Scientist: A methionine at the very tip of the target chain lies beside a largely helical surface. The target is a bacterial carrier domain-containing protein, and the binder is a nanobody, each numbered sequentially along its chain.

Target: MDKGEIAAVVRRELQRIAPEADIEALDPDGDVREELDIDSMDLLRFVTALDAELGVSVPESDYRRIATVRGCTDYLAEKLAQRAAQRAAQGRR

Starting binder: DVQLVESGGGLVQPGGSLRLSCAASGFTDDLIAMGWFRQAPGKEREFIGAILVSGDDTYYAVSEKGRFTISRDNSKNTLYLQMNSLRPEDTAVYYCAAQDEVSDTISDPSDYDYWGQGTLVTVSS

Predicted starting complex, target first:
Amino acid sequence: MDKGEIAAVVRRELQRIAPEADIEALDPDGDVREELDIDSMDLLRFVTALDAELGVSVPESDYRRIATVRGCTDYLAEKLAQRAAQRAAQGRR
Amino acid sequence: DVQLVESGGGLVQPGGSLRLSCAASGFTDDLIAMGWFRQAPGKEREFIGAILVSGDDTYYAVSEKGRFTISRDNSKNTLYLQMNSLRPEDTAVYYCAAQDEVSDTISDPSDYDYWGQGTLVTVSS
């Protein structure tokens, strides 16, 4: 996955928790909670959906890193790349 | 498009140290990882290590024995490879590489889309 594909996942899952919002018009550097008026339960639904789709668990300590579409995209890219590095280590077994 | 240019290669005595640099330019914001590879004469390109652009996490080849360190400068436009305790078997062309997508492994050269021209390191016995 490149960052464009990851950002598309992020926007699709945001659209599911904010179905009336225009996610395609969302500023990638804009704070999603402020711009979409989502609460803590919406954020939890979003994080849960990312885990289900990409296998990346986002702990509460990392929530400030996923506050924007760009930040969330970079965070997920990092976690997926870390997983690829773990597979390289496992190839020795 | 991304351009990578290595520098800092040269002749060094066994036990010596050398620092390689890789200057990145172009659309570097889309990069996911940058890595160092080397190729000795008659051998395939060998993974040395890599750094994740978004987290500064580093990963080294399992065969690497802690002699090499990967870092980036604060501008994040330059990747470094610090090589210590060099041996004649470290003689190779050293390559900087970058990927703009997550792939199956970070160590496979076929998963890197951008490559520098290489810089020669010769460790004389």

How do they meet?

Colleague: Every structure and outcome here is computed, with no experiment behind it. That methionine, Met1, shares a backbone hydrogen bond with Val102 in the binder's CDR3 loop, which also rests on target Leu80 and Ala81. Binder Glu101 lies against target Asp2, and CDR1's Asp29 and Ile32 meet target Lys3. Binder Leu52, Asp57, Tyr59 and Ile106 together cover target Ala81, Gln82 and Ala85.

Scientist: Is the Glu101→Arg + Ser103→Ala candidate predicted to bind more strongly?

Colleague: Yes, it is predicted to bind more strongly, and it becomes the running best. Position 101 still lies against target Asp2, and 103 still grazes target Ala84. Trading a negative charge for a positive one beside an aspartate plausibly helps, though the replacements aren't separated.

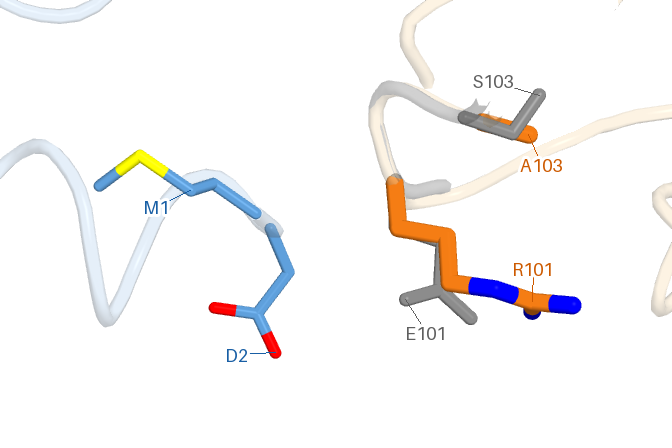
Glu101→Arg + Ser103→Ala near target Met1 and Asp2, with old side chains gray, new ones orange and target residues blue. Only one of the repeated predictions is pictured each time, with dashes for its possible hydrogen bonds; the text counts only contacts that most of the models share.

Scientist: Is Arg101→Tyr + Ile106→Tyr an upgrade over the running best?

Colleague: No, it's a large predicted downgrade. Arg101 sits against target Asp2 and Ile106 against target Ala85, but the candidate can't be placed reliably. Lost charge or the bulk of the rings could be responsible.

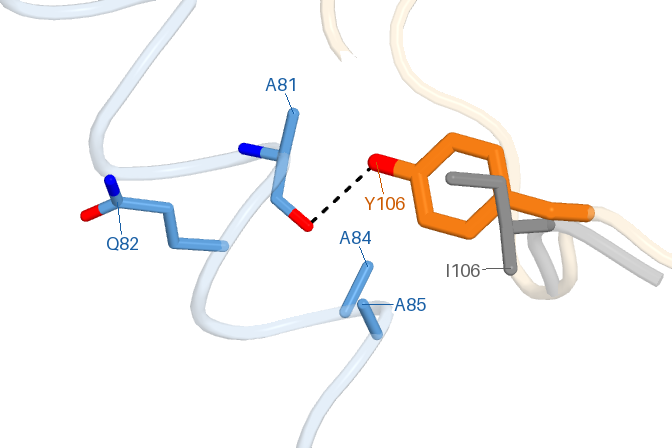
Ile106→Tyr beside target Ala81, Gln82, Ala84 and Ala85.

Scientist: Does Ser54→Asn + Asp104→Leu reduce the binder's modelled hold?

Colleague: Yes, the modelled hold is greatly reduced, and no dependable pose emerges. Ser54 only brushes target Lys3, Asp74 and Glu78, as Asp104 does target Ala84 and Arg87. Leucine might forfeit a weak attraction to that arginine, but such faint contacts explain little.

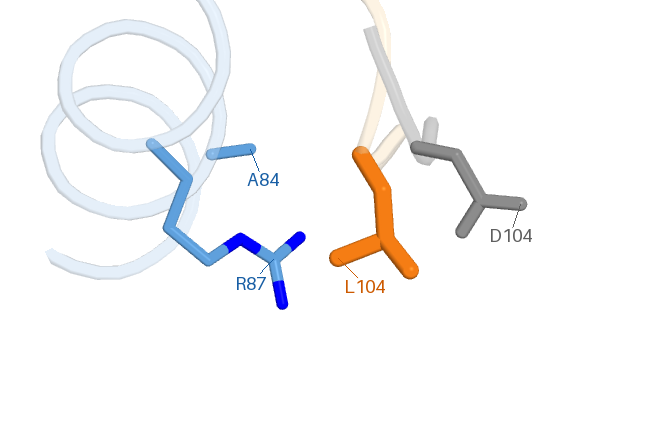
Asp104→Leu near target Ala84 and Arg87, with the candidate laid onto the earlier design's pose.

Scientist: Assume Ser54→Arg + Arg101→Gly is introduced. Is binding predicted to drop?

Colleague: Yes, it's predicted to drop steeply, leaving the binder's position uncertain. Glycine removes the side chain facing target Asp2 and may loosen CDR3, while arginine needs far more room than the lightly touching Ser54. Either could matter.

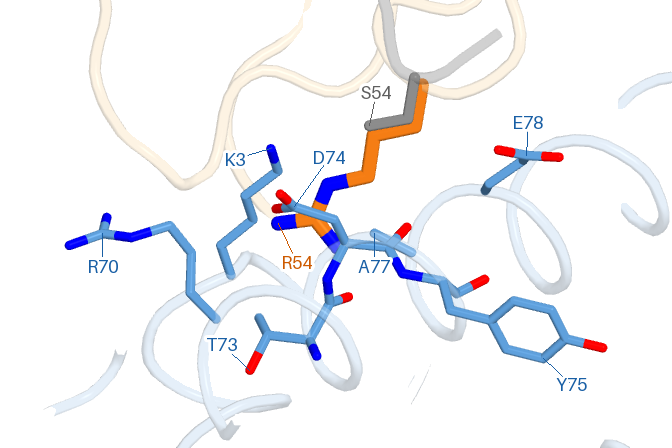
Ser54→Arg among target residues including Lys3, Arg70, Asp74 and Glu78.

Scientist: Is the binder expected to bind better with Asp30→Ser + Asp100→Val?

Colleague: Yes, better in the prediction, and both replacements carry forward. Both aspartates skim target Lys3, and Asp100 also skims target Asp2. Afterwards Ser30 has no lasting contact and Val100 just reaches Asp2, while the binder's unchanged Asp29 gains a salt bridge to target Arg70. The benefit may be indirect, through settling CDR1 or shedding negative charge near an acidic surface.

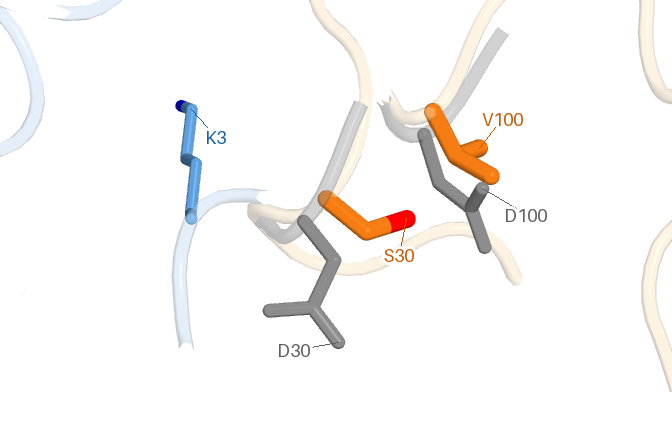
Asp30→Ser + Asp100→Val with target Lys3.

Scientist: Would Ser54→Arg + Ile106→Thr disrupt predicted binding?

Colleague: Yes, predicted binding suffers. Ser54 by now rests on target Glu78. Arginine keeps that contact and forms a salt bridge to target Asp74, but also approaches the positive target Arg65. Thr106 still meets target Ala85, with less hydrocarbon than isoleucine offers. Repulsion or poorer packing may outweigh the new bridge.

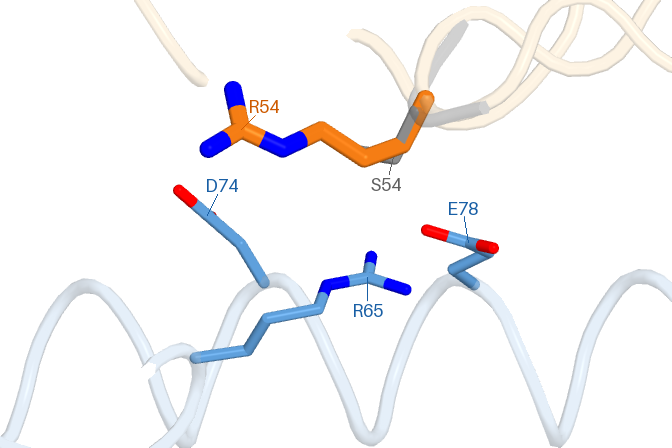
Ser54→Arg with target Arg65, Asp74 and Glu78.

Scientist: Is the Arg101→Tyr + Ser107→Ala candidate predicted to bind more strongly?

Colleague: No, it is predicted to bind more weakly. Tyrosine lies against target Asp2 as arginine does, and position 107 grazes target Ala88 either way. With contacts so similar, the missing positive charge is a reasonable suspect, although losing the serine hydroxyl could contribute.

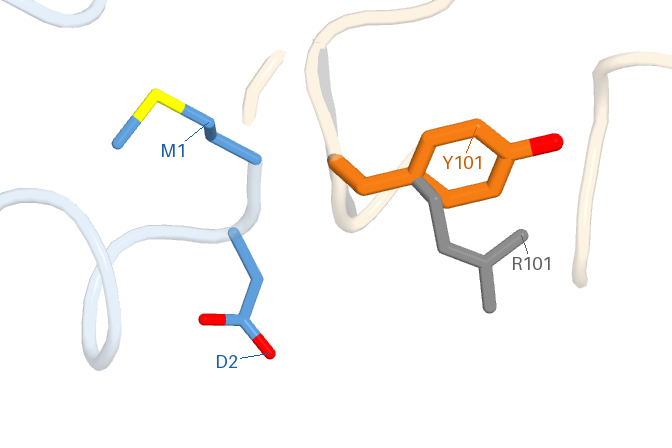
Arg101→Tyr beside target Met1 and Asp2.

Scientist: Is Asp29→Asn + Ala103→Val an upgrade?

Colleague: No, it's a computed downgrade. Asn29 retains the backbone hydrogen bond to target Lys3, but its neutral amide loses the salt bridge to target Arg70. Val103, like alanine, hardly reaches target Ala84. That makes the lost bridge the likelier cause.

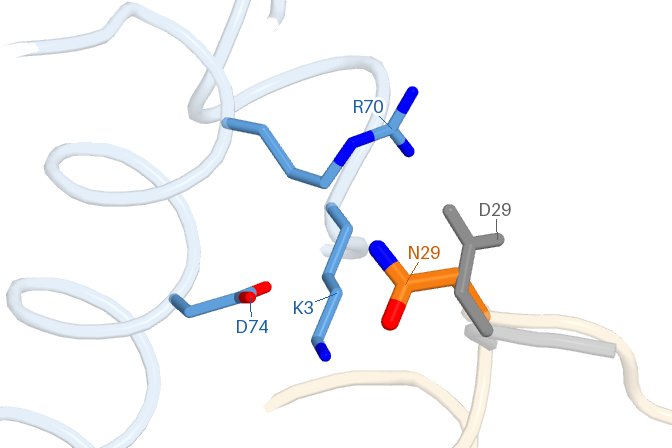
Asp29→Asn with target Lys3, Arg70 and Asp74.

Scientist: Does Val100→Gln + Ile106→Thr reduce the expected hold?

Colleague: Yes, the expected hold is reduced. Val100 brushes target Asp2, and glutamine adds only glancing contacts with target Met1 and Lys3. Thr106 stays on target Ala85. Meanwhile binder Asp29 loses its bridge to target Arg70, suggesting that this pairing is sensitive to changes in another loop.

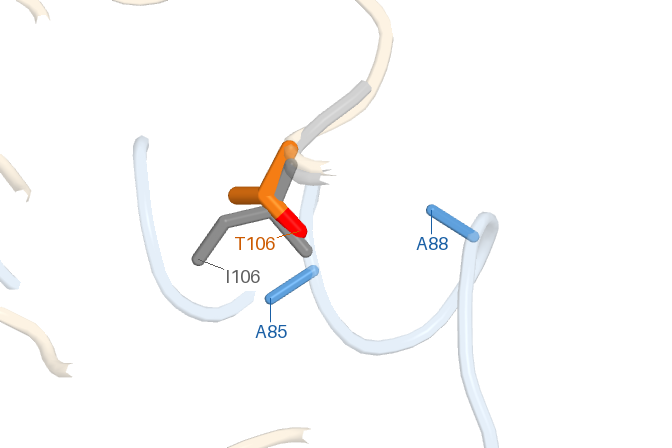
Ile106→Thr beside target Ala85 and Ala88.

Scientist: Suppose Asp57→Met + Asp104→Asn goes in. Is binding predicted to drop?

Colleague: Yes, it's predicted to drop sharply, with no trustworthy pose. Asp57 sits near the like charge of target Glu78, so removing it might seem attractive, but it also hydrogen-bonds to target Gln82, a job methionine does poorly. Asn104 also gives up a negative charge near target Arg87. Either loss might be costly.

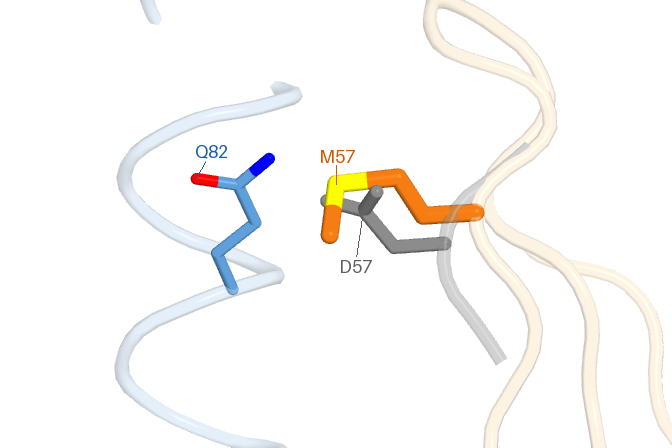
Asp57→Met beside target Gln82.

Scientist: Is modelled binding better with Val102→Trp + Ser107→Trp?

Colleague: No, modelled binding is far worse, and the complex has no clear arrangement. Val102 fits against target Leu80 while pairing with the backbone of target Met1, and tryptophan may be too large for that space. The second tryptophan, where Ser107 skims target Ala88, could also interfere.

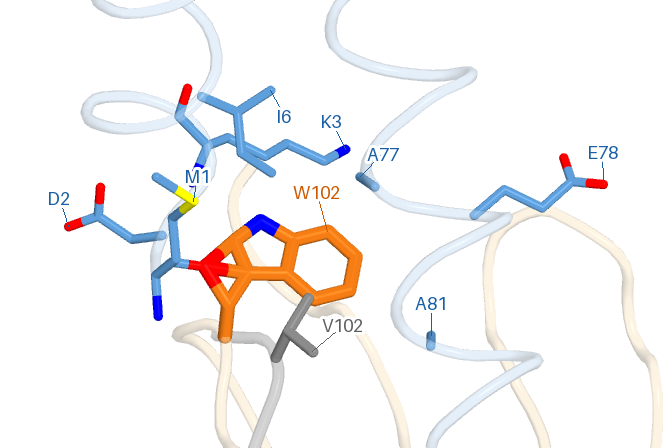
Val102→Trp among target residues including Met1, Ile6, Ala77 and Ala81.

Scientist: Would Ile32→Trp + Ile106→Thr be expected to disrupt binding?

Colleague: Yes, severe disruption is expected. The isoleucines rest on target Lys3 and Ala85 respectively, and the candidate has no convincing placement. The earlier candidates with Thr106 keep a pose, so crowding by Trp32 is a plausible, unproven explanation.

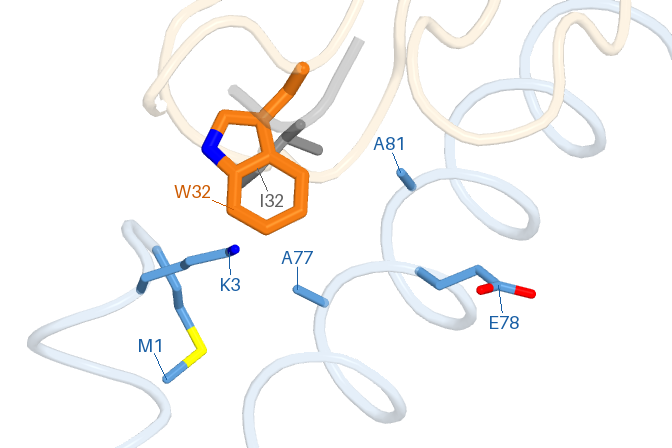
Ile32→Trp with target Met1, Lys3, Ala77, Glu78 and Ala81.

Scientist: Is the Asp56→Gly + Val102→Thr candidate predicted to bind more strongly?

Colleague: Yes, stronger binding is predicted, making this the running best. Threonine is shaped like valine but carries a hydroxyl. It keeps the backbone pairing with target Met1 and the contact with target Leu80, while adding packing against Met1 and another hydrogen bond to its backbone. Binder Arg101 now touches Met1 and forms a salt bridge with target Asp2, and binder Ser54 trades packing for a hydrogen bond with target Glu78. Neither residue at 56 makes a persistent contact, though glycine could help through flexibility or charge removal.

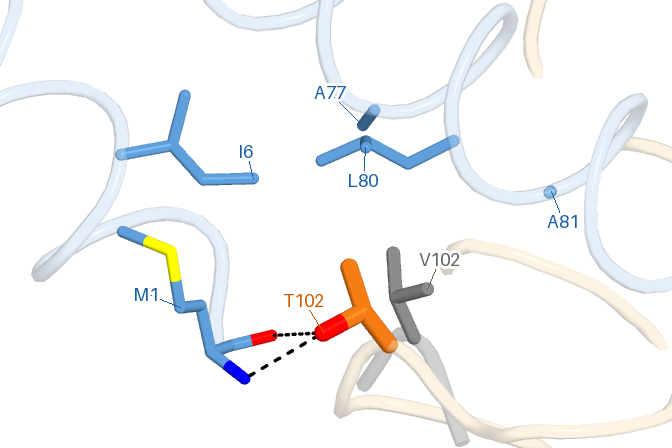
Val102→Thr with target Met1, Ile6, Ala77, Leu80 and Ala81.

Scientist: Is Tyr59→Met + Ala103→Ile an upgrade over that?

Colleague: No, it's a major predicted downgrade, without a reliable pose. Tyr59 covers target Ala85, and Ala103 just reaches target Ala84. Flexible methionine may substitute poorly for a flat ring, or branched isoleucine may crowd the helix.

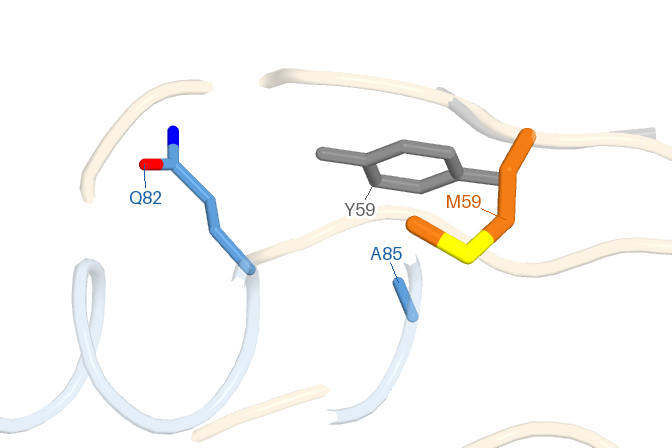
Tyr59→Met beside target Gln82 and Ala85.

Scientist: Does Leu31→Val + Ser107→Pro reduce the computed hold?

Colleague: Yes, the computed hold is much weaker. Position 31 keeps its backbone hydrogen bond to target Lys3, and 107 loses only a faint touch on target Ala88. The contacts don't account for so large a fall. Both new residues restrict the backbone, so loop strain is possible.

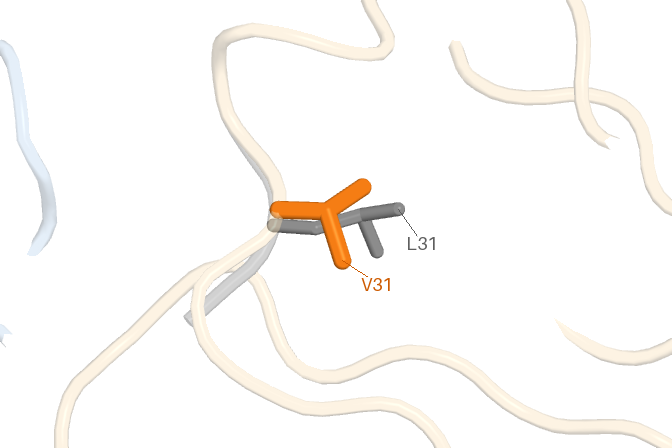
Leu31→Val, with no target residue close enough to be drawn.

Scientist: Assume Leu31→Glu + Thr105→Ser is introduced. Is binding predicted to drop?

Colleague: Yes, it's predicted to drop, and the binder sits differently. Glu31 loses leucine's backbone hydrogen bond to target Lys3. Where Thr105 brushes target Ala84 and Ala88, Ser105 hydrogen-bonds to target Asp51. That bond belongs to another pose, so it isn't an addition to the existing interface.

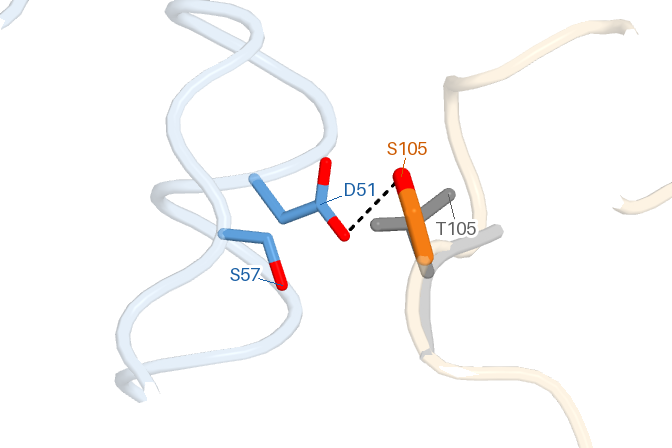
Thr105→Ser near target Asp51 and Ser57, with the old binder laid onto the new pose.

Scientist: Is the binder expected to bind better with Ser30→Gly + Thr102→Ala?

Colleague: No, far worse in the prediction. Ala102 keeps the backbone pairing with target Met1 and still touches target Leu80, but loses threonine's extra hydrogen bond and packing on Met1. Position 30 grazes target Lys3 either way. Elsewhere, binder Ser54 and Arg101 regain packing on target Glu78 and Asp2, and binder Asp57 is no longer close to Glu78. The reduced contact with Met1 may outweigh those shifts, though glycine could also loosen CDR1.

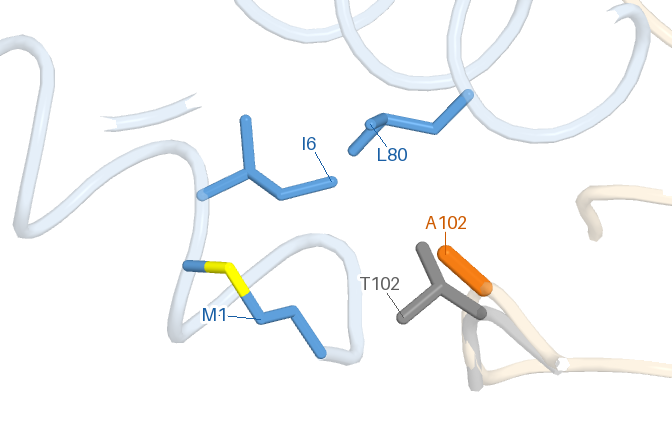
Thr102→Ala with target Met1, Ile6 and Leu80.

Scientist: Which candidate ranks highest overall?

Colleague: The one carrying Asp30→Ser + Asp56→Gly + Asp100→Val + Glu101→Arg + Val102→Thr + Ser103→Ala. It is predicted to bind far better than the start, with a confidently modelled interface.

Its sequence is: DVQLVESGGGLVQPGGSLRLSCAASGFTDSLIAMGWFRQAPGKEREFIGAILVSGGDTYYAVSEKGRFTISRDNSKNTLYLQMNSLRPEDTAVYYCAAQVRTADTISDPSDYDYWGQGTLVTVSS

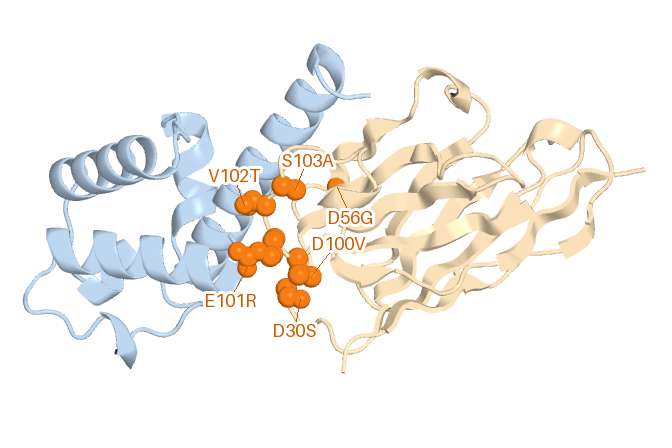
The whole final complex, with the target pale blue, the binder pale orange and side chains that differ from the start as orange spheres.

Scientist: What does this target want from a binder?

Colleague: The replacements come in pairs, so individual preferences are inferences. At the target's tip, the predictions favor a compact hydrogen-bonding side chain at binder position 102, with threonine meeting target Met1 and Leu80. They also favor a positive one at 101, where arginine bridges to target Asp2 and Glu5 in the best design.

In CDR1, they favor a negative Asp29 opposite target Arg70, backbone hydrogen bonds from 29 and 31 to target Lys3, and a moderately sized hydrophobic Ile32 against target Lys3 and Ala77. Along the helix, the binder's short, polar Ser54 and Asp57 hydrogen-bond to target Glu78 and Gln82, while its Leu52, Tyr59 and Ile106 supply nonpolar cover for target Ala81 and Ala85.

Candidates fare worse in the predictions when they put bulky rings at binder positions 32, 102 or 106, enlarge 54 or 103, or make 106 polar. Charge is best judged site by site: the favored design sheds acids at 30, 56, 100 and 101, whereas every candidate that removes one at 29, 57 or 104 ranks lower.